# Designing a minibinder for a CBS-domain protein

How do you cover a patch of hydrophobic side chains when charged groups and exposed backbone lie all around it? That is the problem posed by this site on a CBS-domain-containing protein from Methanopyrus kandleri.

Here is the target sequence: MPERLYVRDYMVVGVAQVRMTDTVRDAVREMARAGVHGLAVVGLDGELVGVLEEEHIMDLVVERRGDWADILETPVEKVMNPEPAIV

And here is our starting binder, 92 residues long: MSPEEKKIRKRLIRELKELYEEAKELKEEVEESGIDREIKEELVDELAIILHTLQMLYNFFMRNEGPGEVIEKYIKFLRRDLKEVEEIFRAN

Predicted structure:
């Protein structure tokens, strides 16, 4: 059978999430708290607007010439994948 | 990867592991301390961020053989962050 694109457990009860207006710092904190490597990103009304994975953060780390503090203060919406998983 | 680059990479991975253990030990010490609860929570929060970031760096470079210059740069940033947390802890 063909494999389906998964909605990761981000949308299930207990799935870790952050708001699009939160920072990478907030996201790393939530990943650490929940023991996860990716987060659902929600908008102002709680709607899914994207997915933030550690790889997205590491892409910034590799590209950025600035320090870690600048990366930490970057809004999640600027780093996330805005194409949410198929529901 | 050249033999010299392999040596540098191994050293940097070891430094990541050592820094992780240092941060973990400081976090345990802060958690067990009698300092003000609000300060303790803030320091533990910062240490959790440092620890998770070290884990992300380690995992990334173990999988992708990323450039050692990037690893070295972020080890320096995180060592500064850890030292700052420790200084705040000792002052309280």
């Amino acid at each position: 059978m063909p494999e389906r694109l998964y909605v990761r457990d981000y949308m299930v009860v207990g799935v870790a999430q952050v708001r699009m207006t939160d920072t990478v710092r907030d996201a790393v904190r939530e990943m650490a708290r929940a023991g996860v490597h990716g987060l659902a990103v929600v908008g102002l009304d709680g709607e899914l607007v994207g997915v933030l994975e550690e790889e997205h953060i590491m892409d910034l780390v590799v590209e950025r010439r600035g320090d870690w503090a600048d990366i930490l203060e970057t809004p999640v919406e600027k780093v996330m994948n805005p194409e949410p998983a198929i529901v | 990867m050249s033999p010299e680059e392999k040596k540098i990479r191994k050293r940097l991975i070891r430094e990541l592991k050592e820094l992780y253990e240092e941060a973990k030990e400081l976090k345990e010490e802060v958690e067990e301390s009698g300092i003000d609860r609000e300060i303790k929570e803030e320091l533990v929060d910062e240490l959790a961020i440092i620890l998770h970031t070290l884990q992300m760096l380690y995992n990334f470079f173990m999988r992708n053989e990323g450039p050692g210059e990037v690893i070295e740069k972020y080890i320096k940033f995180l060592r500064r962050d850890l030292k700052e947390v420790e200084e705040i802890f000792r002052a309280n």

The binder's second and third helices face target Met58, Val61, Val62 and Trp68, with the target's Arg65–Gly66–Asp67 loop alongside. All structures and binding outcomes here come from computation, not from experiment. A script chooses the edits, and each mutant is built on, and compared with, the current lead.

## 1. p.Tyr74Trp

We begin in the binder's third helix, with p.Tyr74Trp. The tyrosine rests against target Val61, Trp68 and Ile71. Predicted affinity falls. Tryptophan trades Ile71 for Met58, while binder Lys73 and Phe77 lose contacts with the target loop, so the larger ring may displace its neighbors.

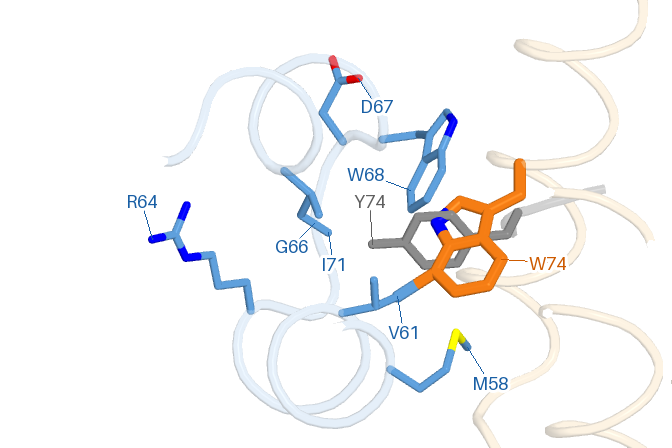
The p.Tyr74Trp edit, old side chain gray and new orange, with target residues including Val61 and Trp68 in blue. These views use one predicted model apiece and draw its polar contacts as dashes; the text goes by what most predictions agree on, which may be fewer bonds.

## 2. p.Asp45Gln

In the second helix, p.Asp45Gln neutralizes a salt-bridge partner of target Arg29. The edit is predicted to be deleterious. Glutamine only grazes the arginine, suggesting that the negative charge holds this pair together.

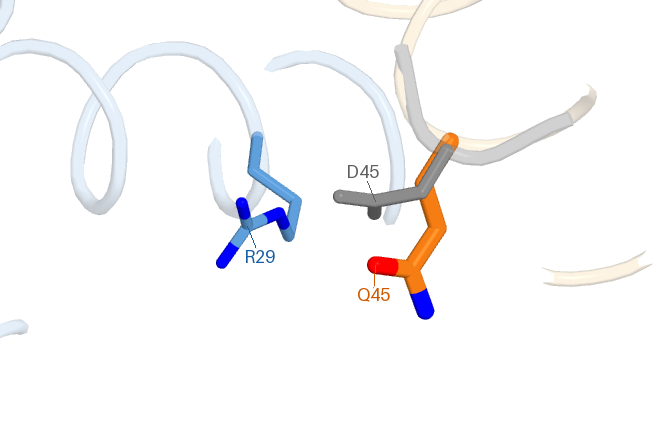
The p.Asp45Gln edit beside target Arg29.

## 3. p.Leu57Phe and p.Tyr74Gln

Now p.Leu57Phe and p.Tyr74Gln come together. The leucine touches target Met58, and the tyrosine target Val61, Trp68 and Ile71. We get a predicted gain, and this becomes the current lead. Phe57 additionally reaches target Trp68, while Gln74 hydrogen-bonds to the backbone of target Gly66 and Trp68. An amide suits exposed backbone, but this mutant cannot apportion the credit.

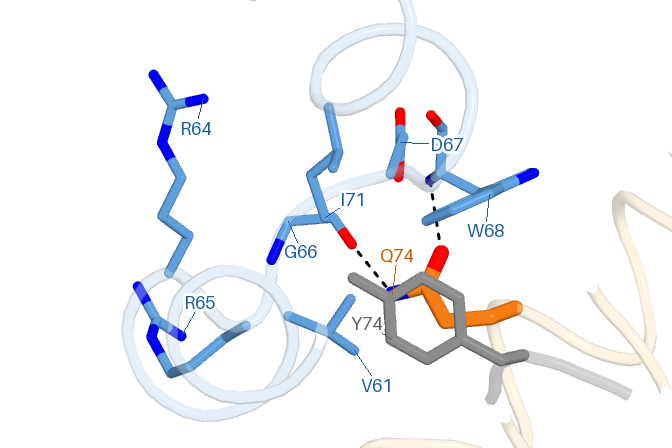
The p.Tyr74Gln edit near target Val61, Gly66 and Trp68.

## 4. p.Gln55Asn and p.Phe60Asn

Next are p.Gln55Asn and p.Phe60Asn, in the second helix. Gln55 has no lasting hold on the target, whereas Phe60 covers target Met58 and Val62. The mutant ranks lower. Asn55 stays out of contact and Asn60 misses Val62. Lost hydrophobic cover is plausible, though neither edit is tested alone.

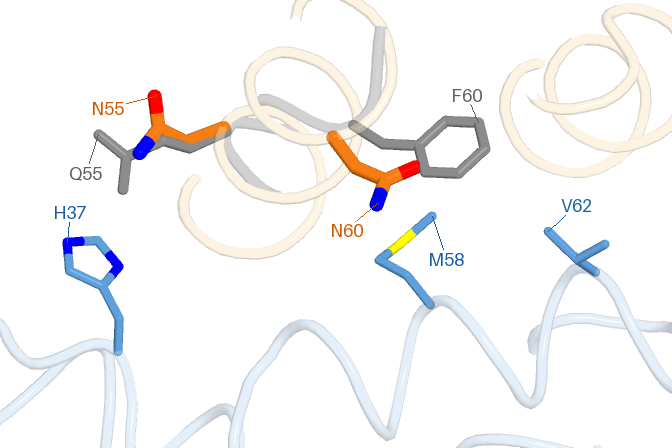
The p.Gln55Asn and p.Phe60Asn edits with target His37, Met58 and Val62.

## 5. p.Lys73Glu

With p.Lys73Glu we reverse a third-helix charge that currently pairs with target Asp67. This is predicted to boost binding, and we carry it forward. Glu73 pairs with target Arg65, and binder Arg80 takes over Asp67. Both of the loop's charges now have partners, which probably outweighs Gln74 letting go of target Trp68.

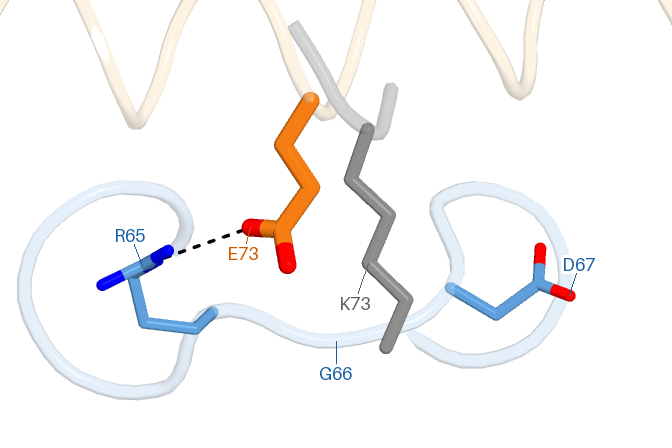
The p.Lys73Glu edit beside target Arg65, Gly66 and Asp67.

## 6. p.Met56Asn

The edit p.Met56Asn replaces a second-helix methionine nestled among target Glu54, Ile57, Met58 and Trp68. The predicted loss is large. The binder can no longer be placed reliably, so we have no new contacts to read. Presumably a short, polar amide cannot fill this largely hydrophobic space.

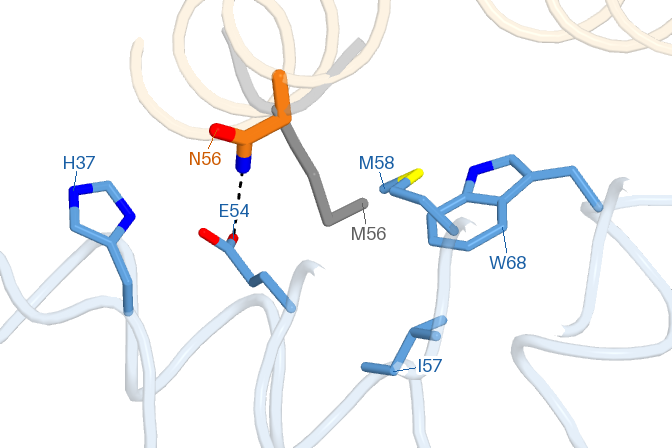
The p.Met56Asn edit among target Glu54, Ile57, Met58 and Trp68.

## 7. p.Arg80Leu

Back in the third helix, p.Arg80Leu removes the charge paired with target Asp67. Predicted affinity drops. Leucine finds no stable partner, and binder Glu73 and Phe77 lose loop contacts too. The arginine may help position this whole stretch.

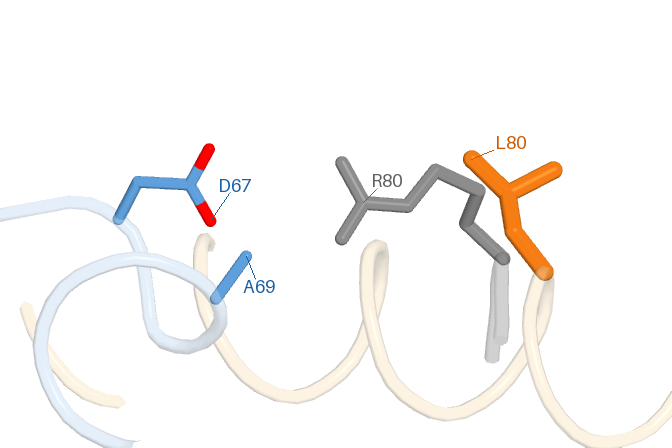
The p.Arg80Leu edit near target Asp67 and Ala69.

## 8. p.Thr53Tyr

Consider p.Thr53Tyr, which enlarges a second-helix residue touching target Trp68. It is predicted to be neutral, so we keep the current lead. Tyrosine also reaches target Met58, Val61 and Leu72, but binder Met56 loses Trp68 and binder Val70 loses Val61. The changes may simply cancel.

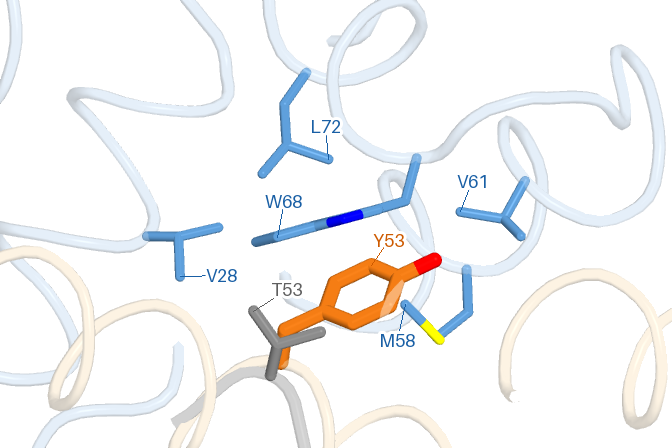
The p.Thr53Tyr edit among target Met58, Val61, Trp68 and Leu72.

## 9. p.Pro67Tyr

In the loop between the binder's second and third helices, p.Pro67Tyr replaces a proline that just brushes target Val62. The mutant ranks higher and becomes the current lead. Tyrosine lies against Val62, and binder Glu73 adds contact with target Arg65 and a hydrogen bond to the Gly66 backbone. The ring likely extends hydrophobic cover at the patch's edge.

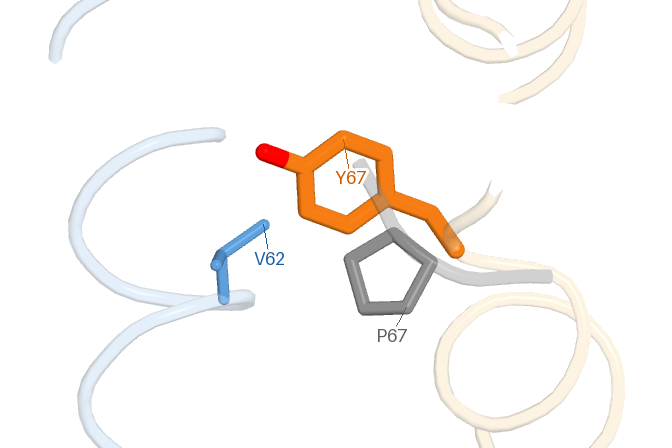
The p.Pro67Tyr edit beside target Val62.

## 10. p.Met56Gly

With p.Met56Gly we remove the side chain that contacts target Glu54, Ile57, Met58 and Trp68. Predicted affinity falls steeply. Glycine retains only glancing contact with Glu54 and Met58. Taken with asparagine, this argues for hydrophobic bulk here, though glycine may also loosen the helix.

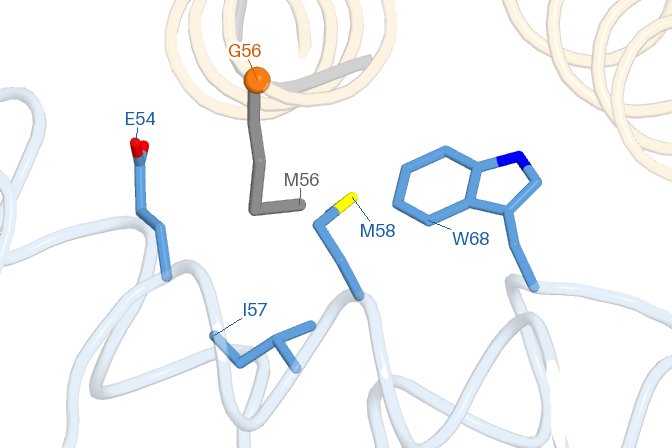
The p.Met56Gly edit among target Glu54, Ile57, Met58 and Trp68.

## 11. p.Phe77Trp

The edit p.Phe77Trp enlarges a third-helix ring lying over target Gly66 and Asp67. Predicted binding is essentially unchanged, and phenylalanine stays. Tryptophan keeps only Asp67, so its extra surface apparently buys nothing.

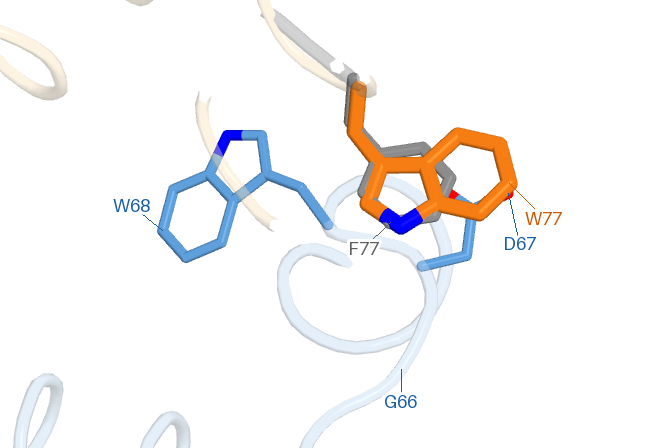
The p.Phe77Trp edit near target Gly66, Asp67 and Trp68.

## 12. p.Phe57Met

Here p.Phe57Met replaces the ring touching target Met58 and Trp68 with a flexible chain. The mutant ranks level with the current lead, which stands. Methionine reaches the same partners, suggesting that aromaticity is optional here.

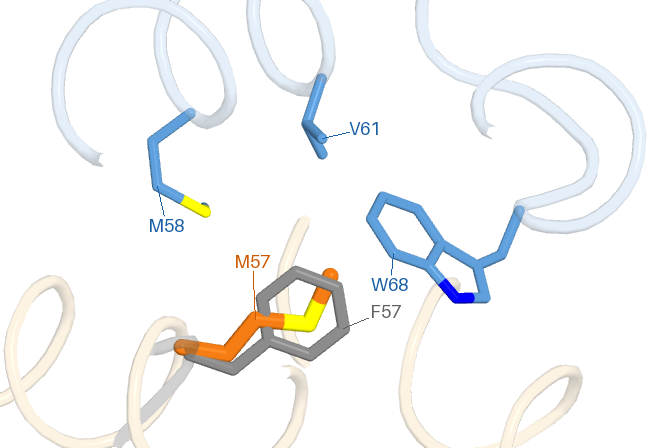
The p.Phe57Met edit near target Met58, Val61 and Trp68.

## 13. p.Glu46Ser

We turn to p.Glu46Ser, in the second helix. The glutamate began in a salt bridge with target Arg25 but now only skims it. The edit is predicted to be neutral and is not kept. Serine makes no persistent contact, and there was probably little left to lose.

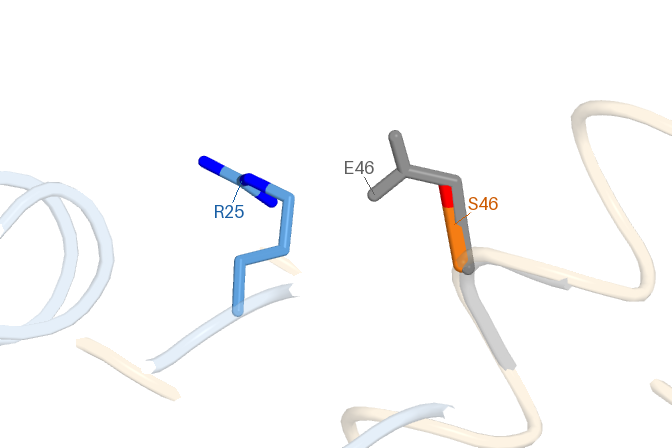
The p.Glu46Ser edit beside target Arg25.

## 14. p.Phe77Lys

With p.Phe77Lys, a positive charge replaces the ring over target Gly66 and Asp67. This is predicted to diminish binding sharply. Lysine hydrogen-bonds to the Gly66 backbone, but binder Glu73 loses its own bond there and binder Leu78 leaves target Trp68. A broad ring seems to support this region better than a charged chain.

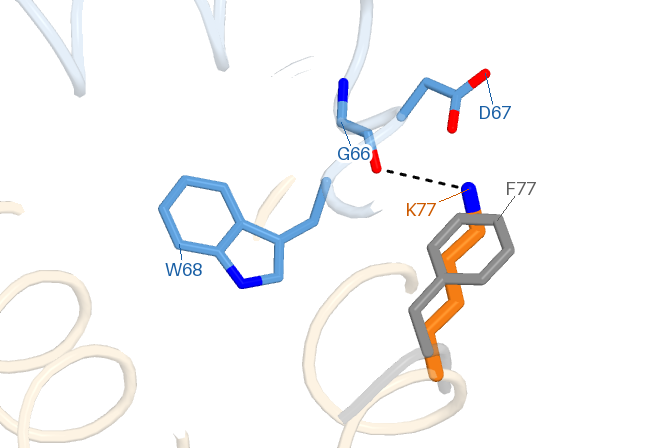
The p.Phe77Lys edit near target Gly66, Asp67 and Trp68.

## 15. p.Phe57Leu

The edit p.Phe57Leu restores the original residue where phenylalanine touches target Met58 and Trp68. The ranking holds steady, and we retain phenylalanine. Leucine touches only Met58, so the Trp68 contact looks dispensable. This points to Gln74 as the source of mutant 3's predicted gain, although the background has since changed.

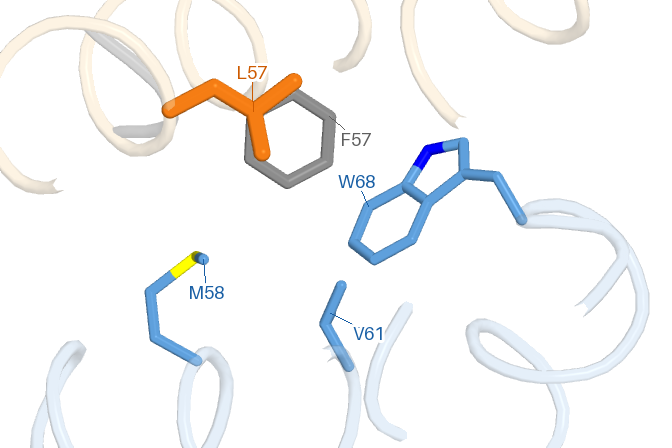
The p.Phe57Leu edit near target Met58, Val61 and Trp68.

## 16. p.Thr53Tyr and p.Val70Glu

Now we combine p.Thr53Tyr with p.Val70Glu. The threonine touches target Trp68, and the third-helix valine target Arg65. The pair is predicted to be strongly deleterious. Glu70 forms a salt bridge with Arg65 and Tyr53 reaches target Leu72, but binder Met56 and Phe57 lose Trp68. Since Tyr53 was neutral in an earlier background, suspicion falls on the combination or on Glu70, which may compete with binder Glu73.

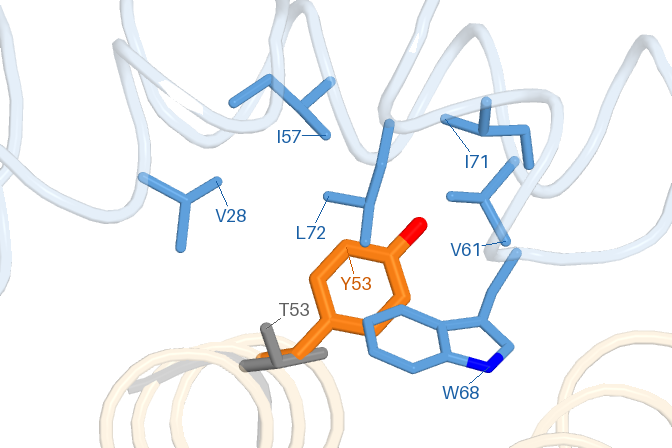
The p.Thr53Tyr edit near target Val61, Trp68 and Leu72.

## 17. p.Glu73Ala and p.Leu78Ile

In the third helix we make p.Glu73Ala and p.Leu78Ile. The glutamate engages target Arg65 and Gly66, while the leucine touches target Trp68. The result is a predicted loss. Neither replacement keeps hold of the target, so the missing salt bridge, the altered hydrophobic shape, or both could be responsible.

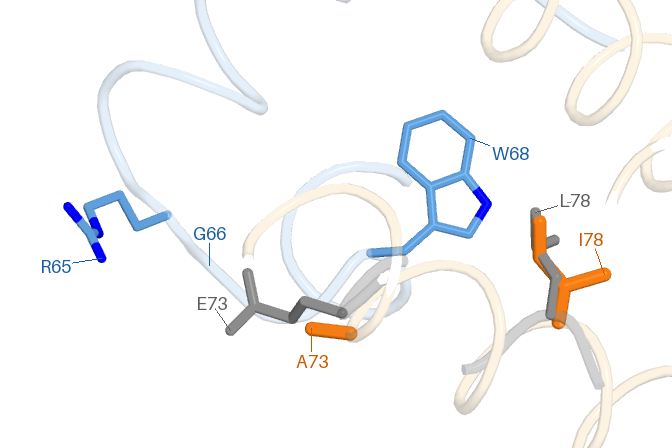
The p.Glu73Ala and p.Leu78Ile edits with target Arg65, Gly66 and Trp68.

## 18. p.Tyr67Met and p.Phe77Arg

Take p.Tyr67Met with p.Phe77Arg. The tyrosine covers target Val62, and the phenylalanine target Gly66 and Asp67. This mutant ranks far lower. Met67 keeps Val62 and Arg77 pairs with target Asp67, yet binder Glu73 loses its grip on the loop. The echo of mutant 14 implicates position 77, without clearing the methionine.

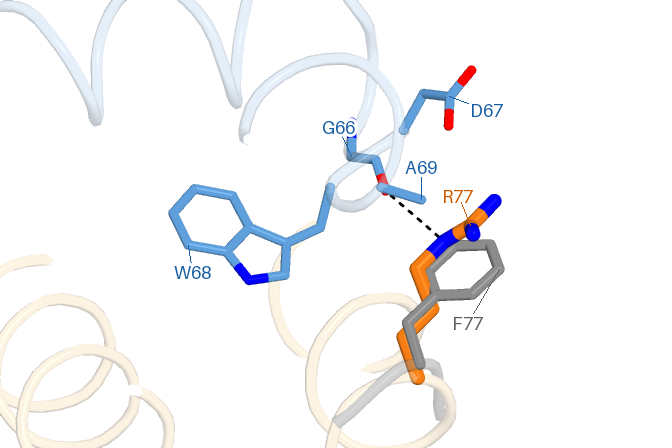
The p.Phe77Arg edit near target Gly66, Asp67 and Trp68.

## What this target wants

Our best design is mutant 9, carrying p.Leu57Phe, p.Pro67Tyr, p.Lys73Glu and p.Tyr74Gln. It ranks far above the start, with a confidently predicted interface.

Its sequence is: MSPEEKKIRKRLIRELKELYEEAKELKEEVEESGIDREIKEELVDELAIILHTLQMFYNFFMRNEGYGEVIEEQIKFLRRDLKEVEEIFRAN

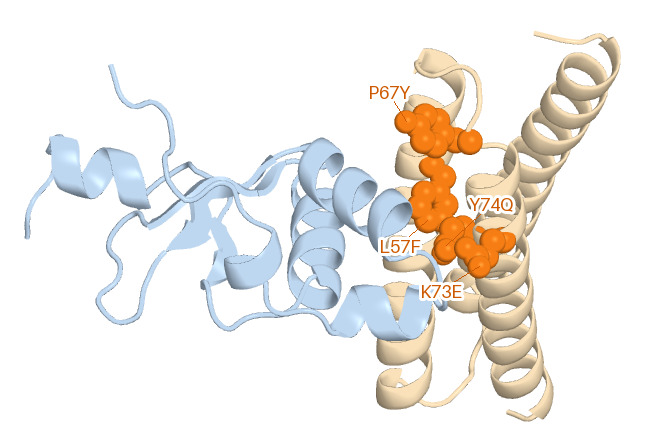
The final complex, target pale blue and binder pale orange, with side chains that differ from the start as orange spheres.

The predictions favor a hydrophobic center built on binder Met56, with Phe60 and Tyr67 covering target Val62 and, less certainly, Leu78 against target Trp68. Position 57 accepts phenylalanine, methionine or leucine, and positions 46 and 53 show some latitude. Binder His52 touches target Val28, Met31 and Ala32 and hydrogen-bonds to Glu54, but is never varied.

Around that center, they favor binder Asp45 for target Arg29, Glu73 for target Arg65, probably Gln74 for the loop backbone, and an aromatic ring at 77. Arg80 is also favored over leucine, although its salt bridge is not evident in the final model.

They disfavor glycine or a short polar residue at 56, tryptophan at 74, positive charge at 77 and, tentatively, an extra acid at 70. In these models, a new salt bridge is worth little if the contacts around it come apart.